Interviewer: The target is a DUF4304 domain-containing protein from Clostridia.

Its sequence is: MTKRNLKLIFEEIAFEYGFKKHRYMYIKEYDKFLFKISLQNILESNEYRFNCYFLIKAMNTKISLDSFLTADITGHEKFITDNGELEIIKLQDYTEEELSKIIRNSIDKLMQIIETGGITGYLKAKPEMISTIPMRSKEYLEREKVIERQIS

The starting minibinder is: MTKKERNDLADALWRIKLGLEDEIQELQYQVDESPDGYVEEKKEIIKILYKLIAAIQKEINKLLR

Predicted structure:
């Protein structure tokens, strides 16, 4: 029930999906992008968010790709619990067994989307995220026909 | 400022914000794992970084309006 135990649970499950650790993030390389996942600790609390990130190879220099410090698309995922989907989990609300199940179910759902559809599949599953994408990334995605060009 | 200049600046600020968020999470990781007693200094830096992020987000919002 510690922050360390949660991080180890997340790490173990991320490794099962073929991620590699870089600092506090877990990164998996695909042909056209790096996919990143992390737990985000909310300031000095026992509360966590589940985040994902895409770093598009065609939009970045080799130096930027090697840094792993940035993203072109960010996403906020929900934790899948027995009592529904939550954007934030509190460590004190769960046993270690419950946290392991939540983390596994949450990563599994996300990875089903990414493995079948990549960025396109992710944005189709979460079309509301398109409005939050930086203009530079939107322009690339429209050019590559990942998303449709909007008439303004 | 032109619309292109506003978008370019907002994108740059967004990338800076991401870097600060990454630094916060690394410092938080070190606070959780560090035995060396620099915990209070790192927490103070984290507070400053959150304030910077809030200011940057406010500026991004202005540029995109």
């Amino acid at each position: 029930m510690t922050k360390r135990n949660l991080k180890l649970i997340f790490e173990e499950i991320a490794f099962e999906y073929g991620f590699k650790k870089h600092r506090y993030m877990y990164i998996k390389e695909y042909d056209k992008f790096l996919f990143k996942i992390s737990l985000q600790n909310i300031l000095e609390s026992n509360e966590y968010r589940f985040n994902c990130y895409f770093l598009i190879k065609a939009m970045n220099t080799k130096i930027s790709l090697d840094s792993f410090l940035t993203a072109d698309i960010t996403g906020h995922e929900k934790f899948i619990t027995d009592n529904g989907e939550l954007e934030i989990i509190k460590l004190q609300d769960y046993t270690e067994e419950e946290l392991s199940k939540i983390i596994r179910n949450s990563i599994d759902k996300l990875m089903q989307i990414i493995e079948t559809g990549g960025i396109t599949g992710y944005l189709k599953a979460k079309p509301e995220m398109i409005s939050t994408i930086p203009m530079r990334s939107k322009e690339y995605l429209e050019r590559e026909k990942v998303i449709e060009r909007q008439i303004s | 400022m032109t619309k292109k200049e506003r978008n370019d600046l907002a994108d740059a600020l967004w990338r800076i914000k991401l870097g600060l968020e990454d630094e916060i999470q690394e410092l938080q990781y070190q606070v959780d794992e560090s035995p060396d007693g620099y915990v209070e200094e790192k927490k103070e830096i984290i507070k400053i970084l959150y304030k910077l992020i809030a200011a940057i987000q406010k500026e991004i919002n202005k540029l995109l309006r």

All structures and outcomes here are model predictions, untested by experiment.

In the first trial, is predicted binding better after changing the binder's glutamate 21 to isoleucine, in helix 1?

Designer: Not better; about unchanged. Either side chain only grazes the target's Tyr24. Elsewhere, binder Asp11 gains packing against target Arg136, and binder Arg15 a salt bridge to Asp72, without evident benefit. The start remains the running best.

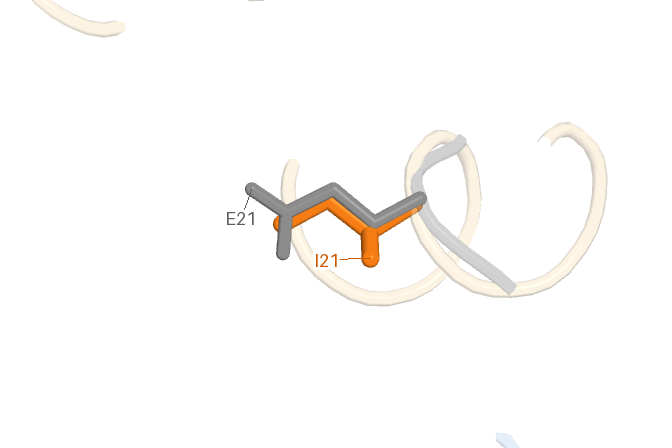
Glutamate 21 to isoleucine, with the old side chain gray and the new orange; target residues, blue in close-ups, are too distant to appear here. Here and below, any dashes link polar atoms that lie close in one sampled model; a bond that most other predictions lack is treated as absent in the text.

Interviewer: How do leucine 18 to histidine and glutamate 26 to lysine, together in helix 1, change predicted affinity?

Designer: They probably lower it. Binder Leu18 rests against the target's Ala71 and Thr74, and binder Glu26 forms a salt bridge with target Arg23. The variant cannot be placed reliably on the target, so contacts cannot tell us which replacement is responsible.

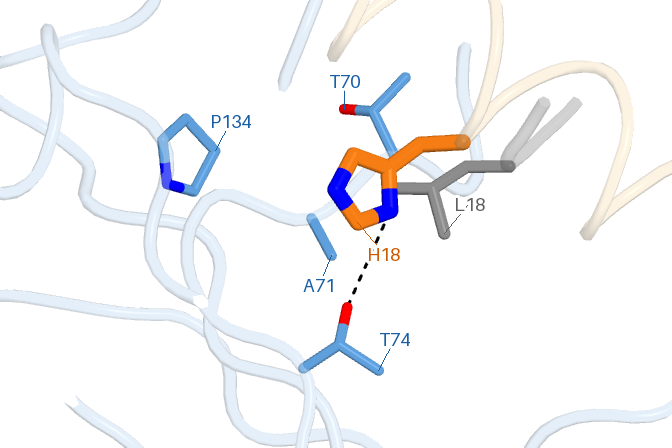
Leucine 18 to histidine, with target Thr70, Ala71, Thr74 and Pro134.

Interviewer: Is glutamate 26 to lysine alone an improvement or a regression?

Designer: Neither; it is predicted to perform on par. Lysine trades the salt bridge for a like charge beside target Arg23, but lies against Arg23, Tyr24 and Phe68, which may compensate. That points to the histidine as the likelier problem in the previous trial.

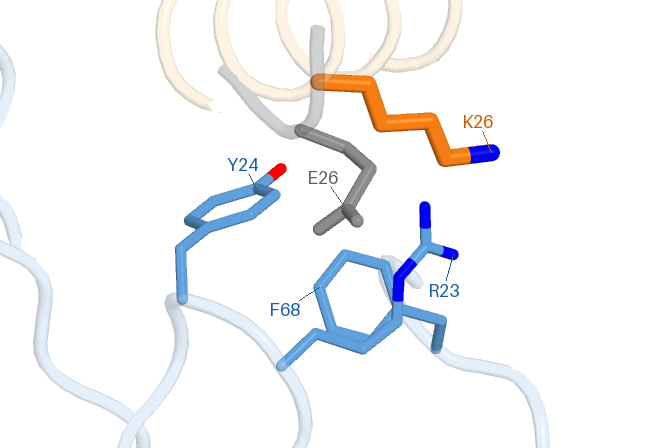
Glutamate 26 to lysine, with target Arg23, Tyr24 and Phe68.

Interviewer: Explain briefly how arginine 15 to tyrosine, in helix 1, changes binding.

Designer: It boosts predicted binding greatly and becomes the running best. The arginine puts a positive charge beside the target's Arg136. Tyrosine instead packs against target Leu69, Pro134 and Arg136 and hydrogen-bonds to Asp72. Exchanging repulsion for a well-fitted ring plausibly explains the gain. Binder Trp14 also gains a hydrogen bond to the backbone of target Thr132, and binder Gln25 one to target Ser38.

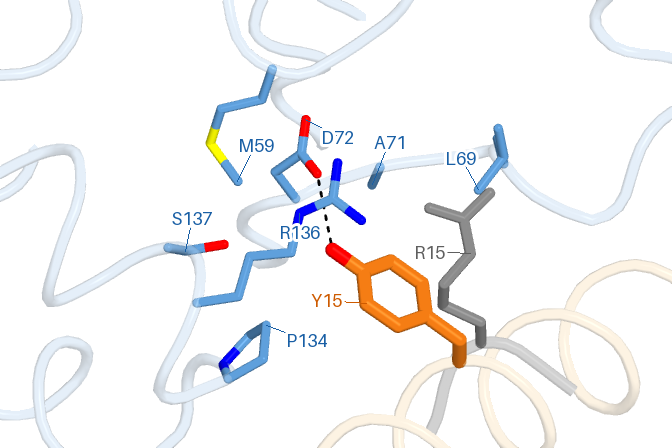
Arginine 15 to tyrosine, with target residues including Leu69, Asp72, Pro134 and Arg136.

Interviewer: Is glutamate 33 to threonine, at the end of helix 1, likely to make the binder stickier?

Designer: No, binding is expected to stay about the same. A salt bridge to target Lys7 gives way to glancing contact with Arg4 and Lys7, so that bridge seems dispensable.

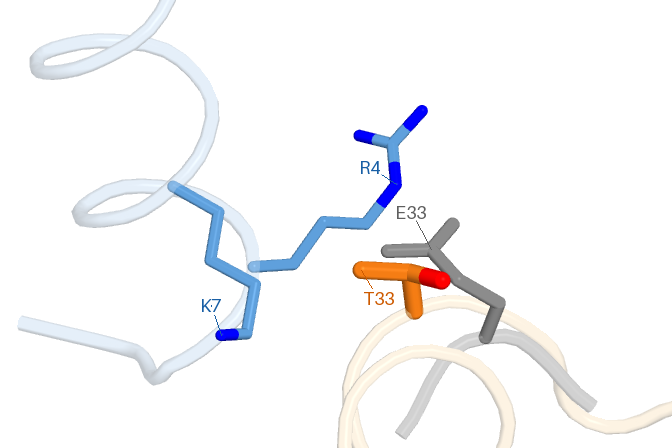
Glutamate 33 to threonine, with target Arg4 and Lys7.

Interviewer: Is predicted binding better after tryptophan 14 to histidine, in helix 1?

Designer: No, it's predicted to be worse. Tryptophan spans the target's Ala71, Asp72, Thr74 and Pro134 and hydrogen-bonds to the Thr132 backbone. Histidine keeps only Pro134, presumably because its ring is too small to cover the patch.

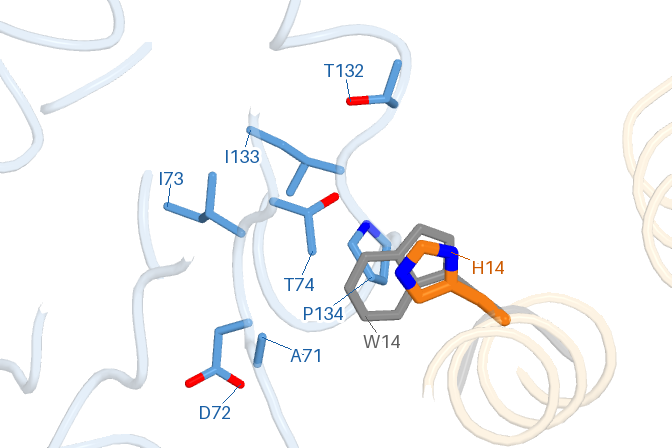
Tryptophan 14 to histidine, with target residues including Ala71, Thr74, Thr132 and Pro134.

Interviewer: How do leucine 18 to glutamine and aspartate 22 to phenylalanine, both in helix 1, change affinity?

Designer: They probably leave it unchanged, by the predictions. Binder Gln18 keeps target Ala71 but loses Thr70. Binder Phe22 gives up a salt bridge to target Arg23 and settles against Tyr24, Met25, Tyr53 and Thr70. A loss and a gain may be cancelling. The pair is not carried forward.

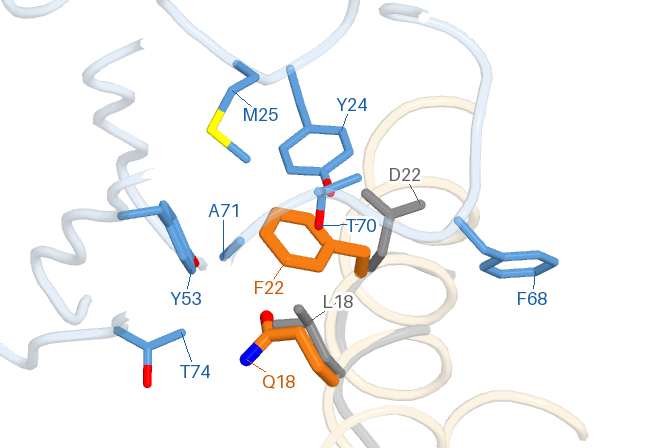
Leucine 18 to glutamine and aspartate 22 to phenylalanine, with target residues including Tyr24, Met25, Tyr53, Thr70 and Ala71.

Interviewer: Is lysine 3 to histidine, early in helix 1, an improvement or a regression?

Designer: Neither; predicted binding is on par. Lysine just brushes the target's Ser152 and histidine makes no lasting contact, so there seems little to lose.

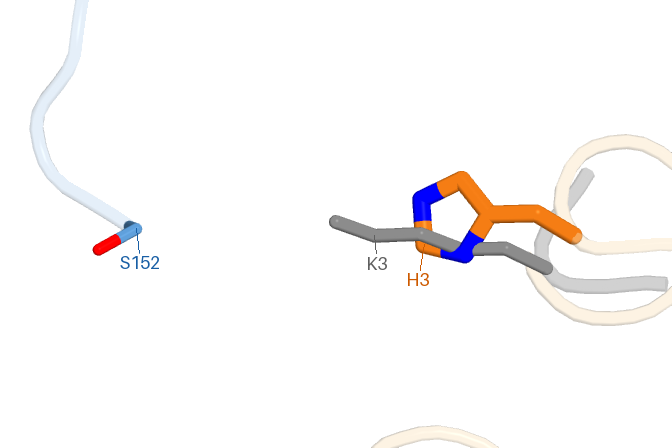
Lysine 3 to histidine, with target Ser152.

Interviewer: What does glutamate 33 to serine do?

Designer: It leaves modelled binding as is. A hydrogen bond to target Lys7 replaces the salt bridge, and binder Lys47 loses its bridge to target Glu44. Again, position 33 appears not to need a charge.

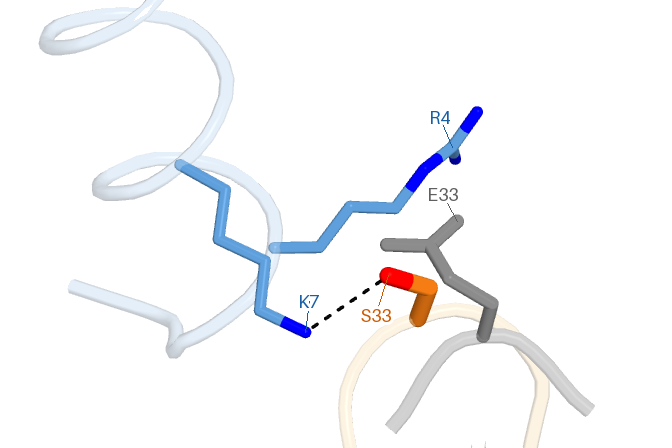
Glutamate 33 to serine, with target Arg4 and Lys7.

Interviewer: Is tyrosine 15 to isoleucine likely to make the binder stickier?

Designer: No, it is predicted to be less sticky. Isoleucine reaches the target's Phe68 and Leu69 but loses Pro134, Arg136 and the hydrogen bond to Asp72. Binder Trp14 also loses its bond to target Thr132. Since isoleucine is uncharged too, tyrosine seems to offer more than relief from repulsion.

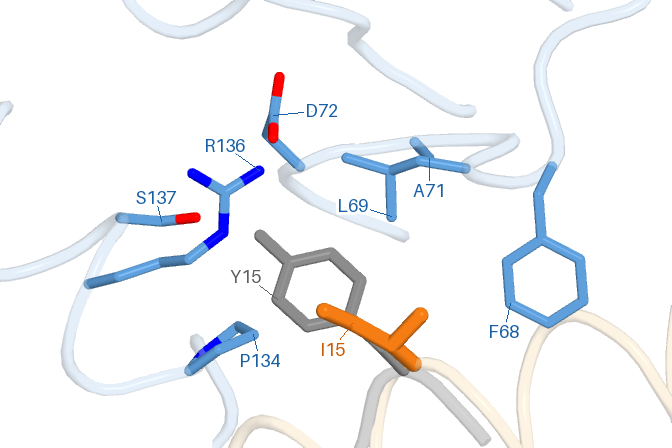
Tyrosine 15 to isoleucine, with target residues including Phe68, Leu69, Asp72, Pro134 and Arg136.

Interviewer: Is predicted binding better after tryptophan 14 to tyrosine, or not?

Designer: Not. It comes out worse. Like histidine, tyrosine holds on to target Pro134 alone. A single aromatic ring apparently cannot match the breadth of tryptophan's fused rings or reproduce their hydrogen bond.

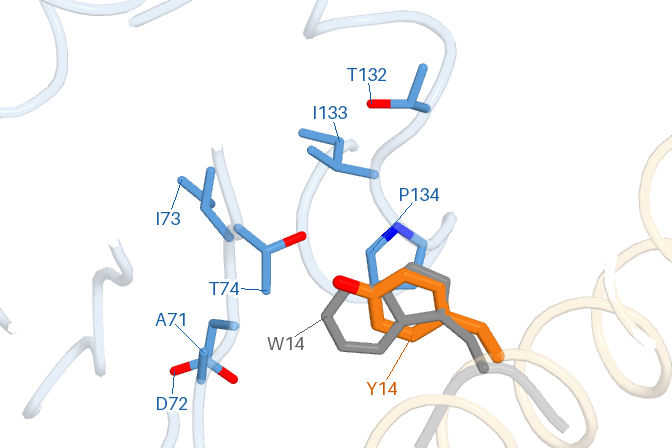
Tryptophan 14 to tyrosine, with target residues including Ala71, Asp72, Thr132 and Pro134.

Interviewer: How does leucine 18 to tyrosine change predicted affinity?

Designer: It probably lowers it. Contact shifts from the target's Thr70 and Ala71 to Ala71 and Thr74, and neighbouring binder Trp14 comes away from target Asp72. The bulkier ring may fit this space less well than leucine.

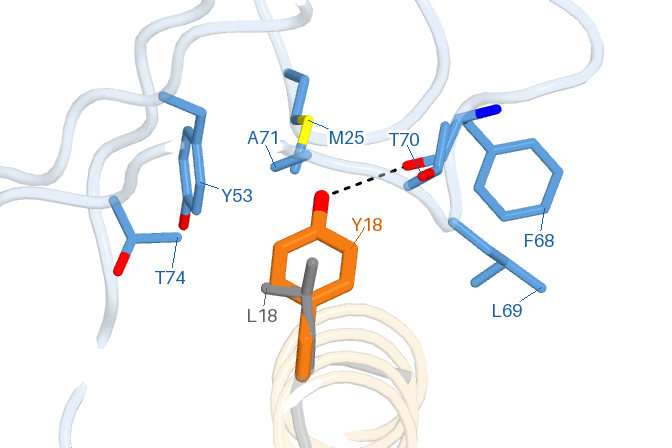
Leucine 18 to tyrosine, with target residues including Tyr53, Thr70, Ala71 and Thr74.

Interviewer: Is aspartate 22 to phenylalanine alone an improvement or a regression over the running best?

Designer: A predicted improvement, and it is carried forward with binder Tyr15. Aspartate makes a salt bridge with target Arg23 and a hydrogen bond to Tyr24. Phenylalanine bonds to Tyr24 through its own backbone, while its ring nestles against the target's Met25, Tyr53, Leu69 and Thr70. Burying that largely nonpolar surface seems worth more than the charge pair. It also suggests that glutamine at binder position 18 masks this benefit in the earlier pair.

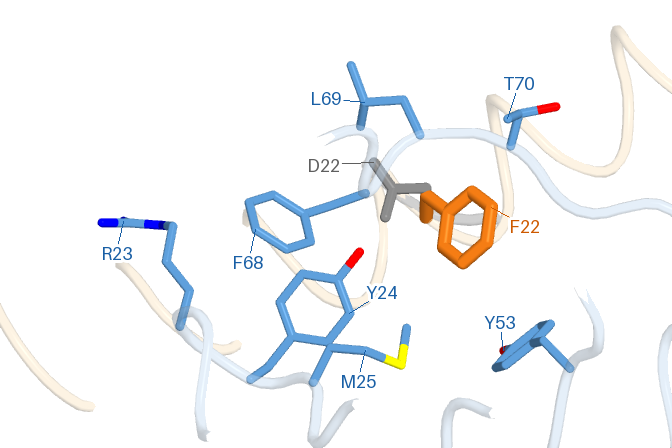
Aspartate 22 to phenylalanine, with target residues including Tyr24, Met25, Tyr53, Leu69 and Thr70.

Interviewer: Explain briefly how glutamate 26 to valine changes binding.

Designer: It erodes predicted binding severely. Glutamate lies along target Arg23 and pairs with its charge, whereas valine hardly reaches Arg23 or Tyr24. Binder Phe22 also loses its hydrogen bond to target Tyr24 and its contact with Met25. Lysine is tolerated here, albeit in an earlier design, so reach may matter more than charge.

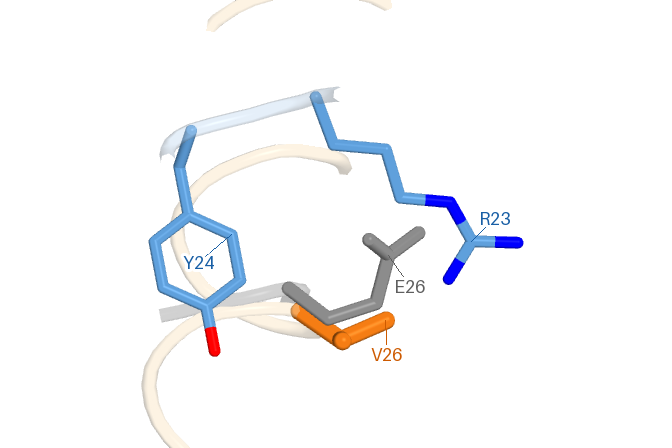
Glutamate 26 to valine, with target Arg23 and Tyr24.

Interviewer: Is isoleucine 24 to glutamate, in helix 1, likely to make the binder stickier?

Designer: No, the prediction is about unchanged. A faint contact with target Gln40 becomes a hydrogen bond, which may only replace bonds both groups would make with water.

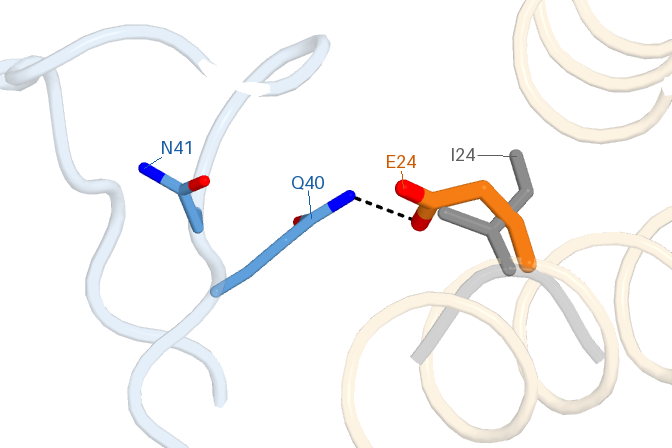
Isoleucine 24 to glutamate, with target Gln40 and Asn41.

Interviewer: Is predicted binding better after alanine 12 to aspartate, in helix 1, plus serine 34 to glutamate, in the following loop?

Designer: Better, yes, and both join the running best. Neither original residue has a steady contact with the target, nor does Asp12, but Glu34 forms a salt bridge with target Arg23. Binder Glu33 gains another with target Arg4, and binder Tyr15 and Glu26 add packing. Extra negative charge near this basic patch is a plausible reason, though neither replacement can be credited alone.

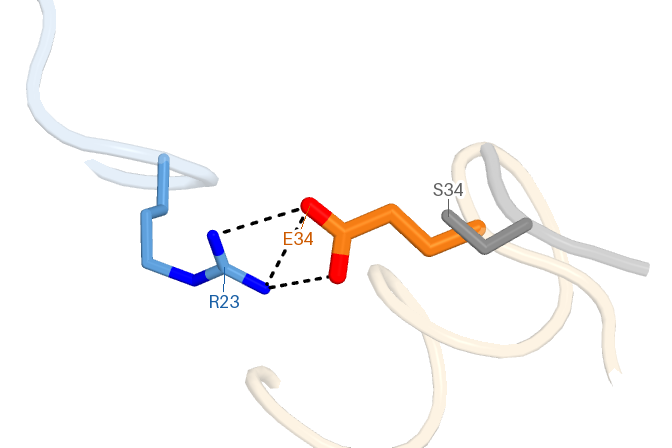
Serine 34 to glutamate, with target Arg23.

Interviewer: How does asparagine 7 to tyrosine, in helix 1, change computed affinity?

Designer: It probably leaves it unchanged. Both side chains lean on the target's Met135, and the larger ring finds no further partner.

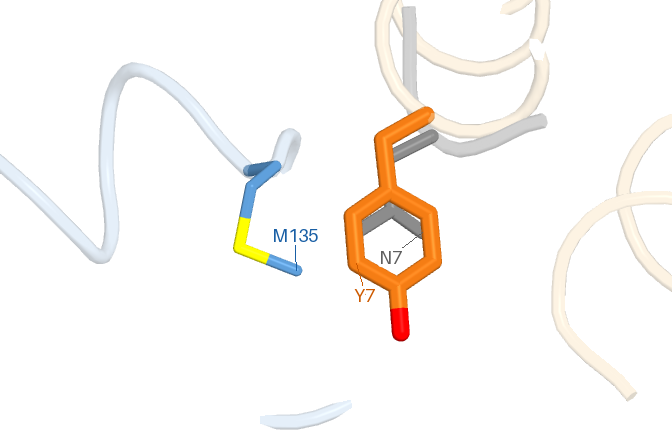
Asparagine 7 to tyrosine, with target Met135.

Interviewer: Is phenylalanine 22 to tyrosine an improvement or a regression?

Designer: Neither; it is modelled as on par, so phenylalanine stays. Tyrosine keeps the same packing and adds a hydrogen bond to the backbone of target Thr70. The ring they share appears to be what matters.

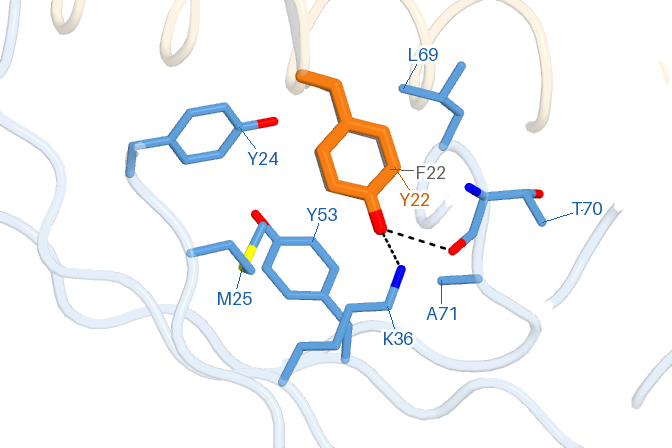
Phenylalanine 22 to tyrosine, with target residues including Tyr24, Met25, Tyr53, Leu69 and Thr70.

Interviewer: Which design is best overall?

Designer: The one carrying arginine 15 to tyrosine, aspartate 22 to phenylalanine, alanine 12 to aspartate and serine 34 to glutamate. It is predicted to bind far better than the start, with a confidently modelled interface.

Its sequence is: MTKKERNDLADDLWYIKLGLEFEIQELQYQVDEEPDGYVEEKKEIIKILYKLIAAIQKEINKLLR

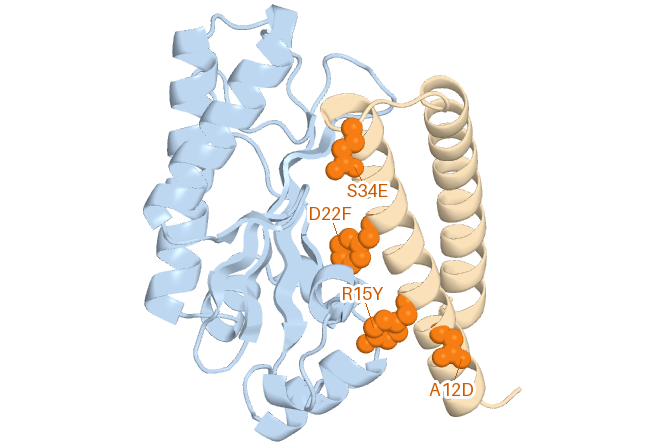
The whole final complex, with the target pale blue, the binder pale orange and the side chains that differ from the start as orange spheres.

Interviewer: What does this target want from a binder?

Designer: The predictions favor an aromatic and nonpolar face along helix 1. That means tryptophan at 14, spanning the target's Ala71, Thr74 and Pro134; tyrosine at 15, against Pro134 and Arg136; leucine at 18, over Thr70 and Ala71; and phenylalanine or tyrosine at 22, on the patch around Met25 and Tyr53. They also favor a long side chain at 26 that reaches target Arg23, and the acidic pair at 12 and 34, taken together. Binder positions 3, 7, 21, 24 and 33 are indifferent to the replacements tried.

They argue against smaller rings at 14, arginine or isoleucine at 15, tyrosine and probably polar residues at 18, aspartate at 22, and short, branched valine at 26.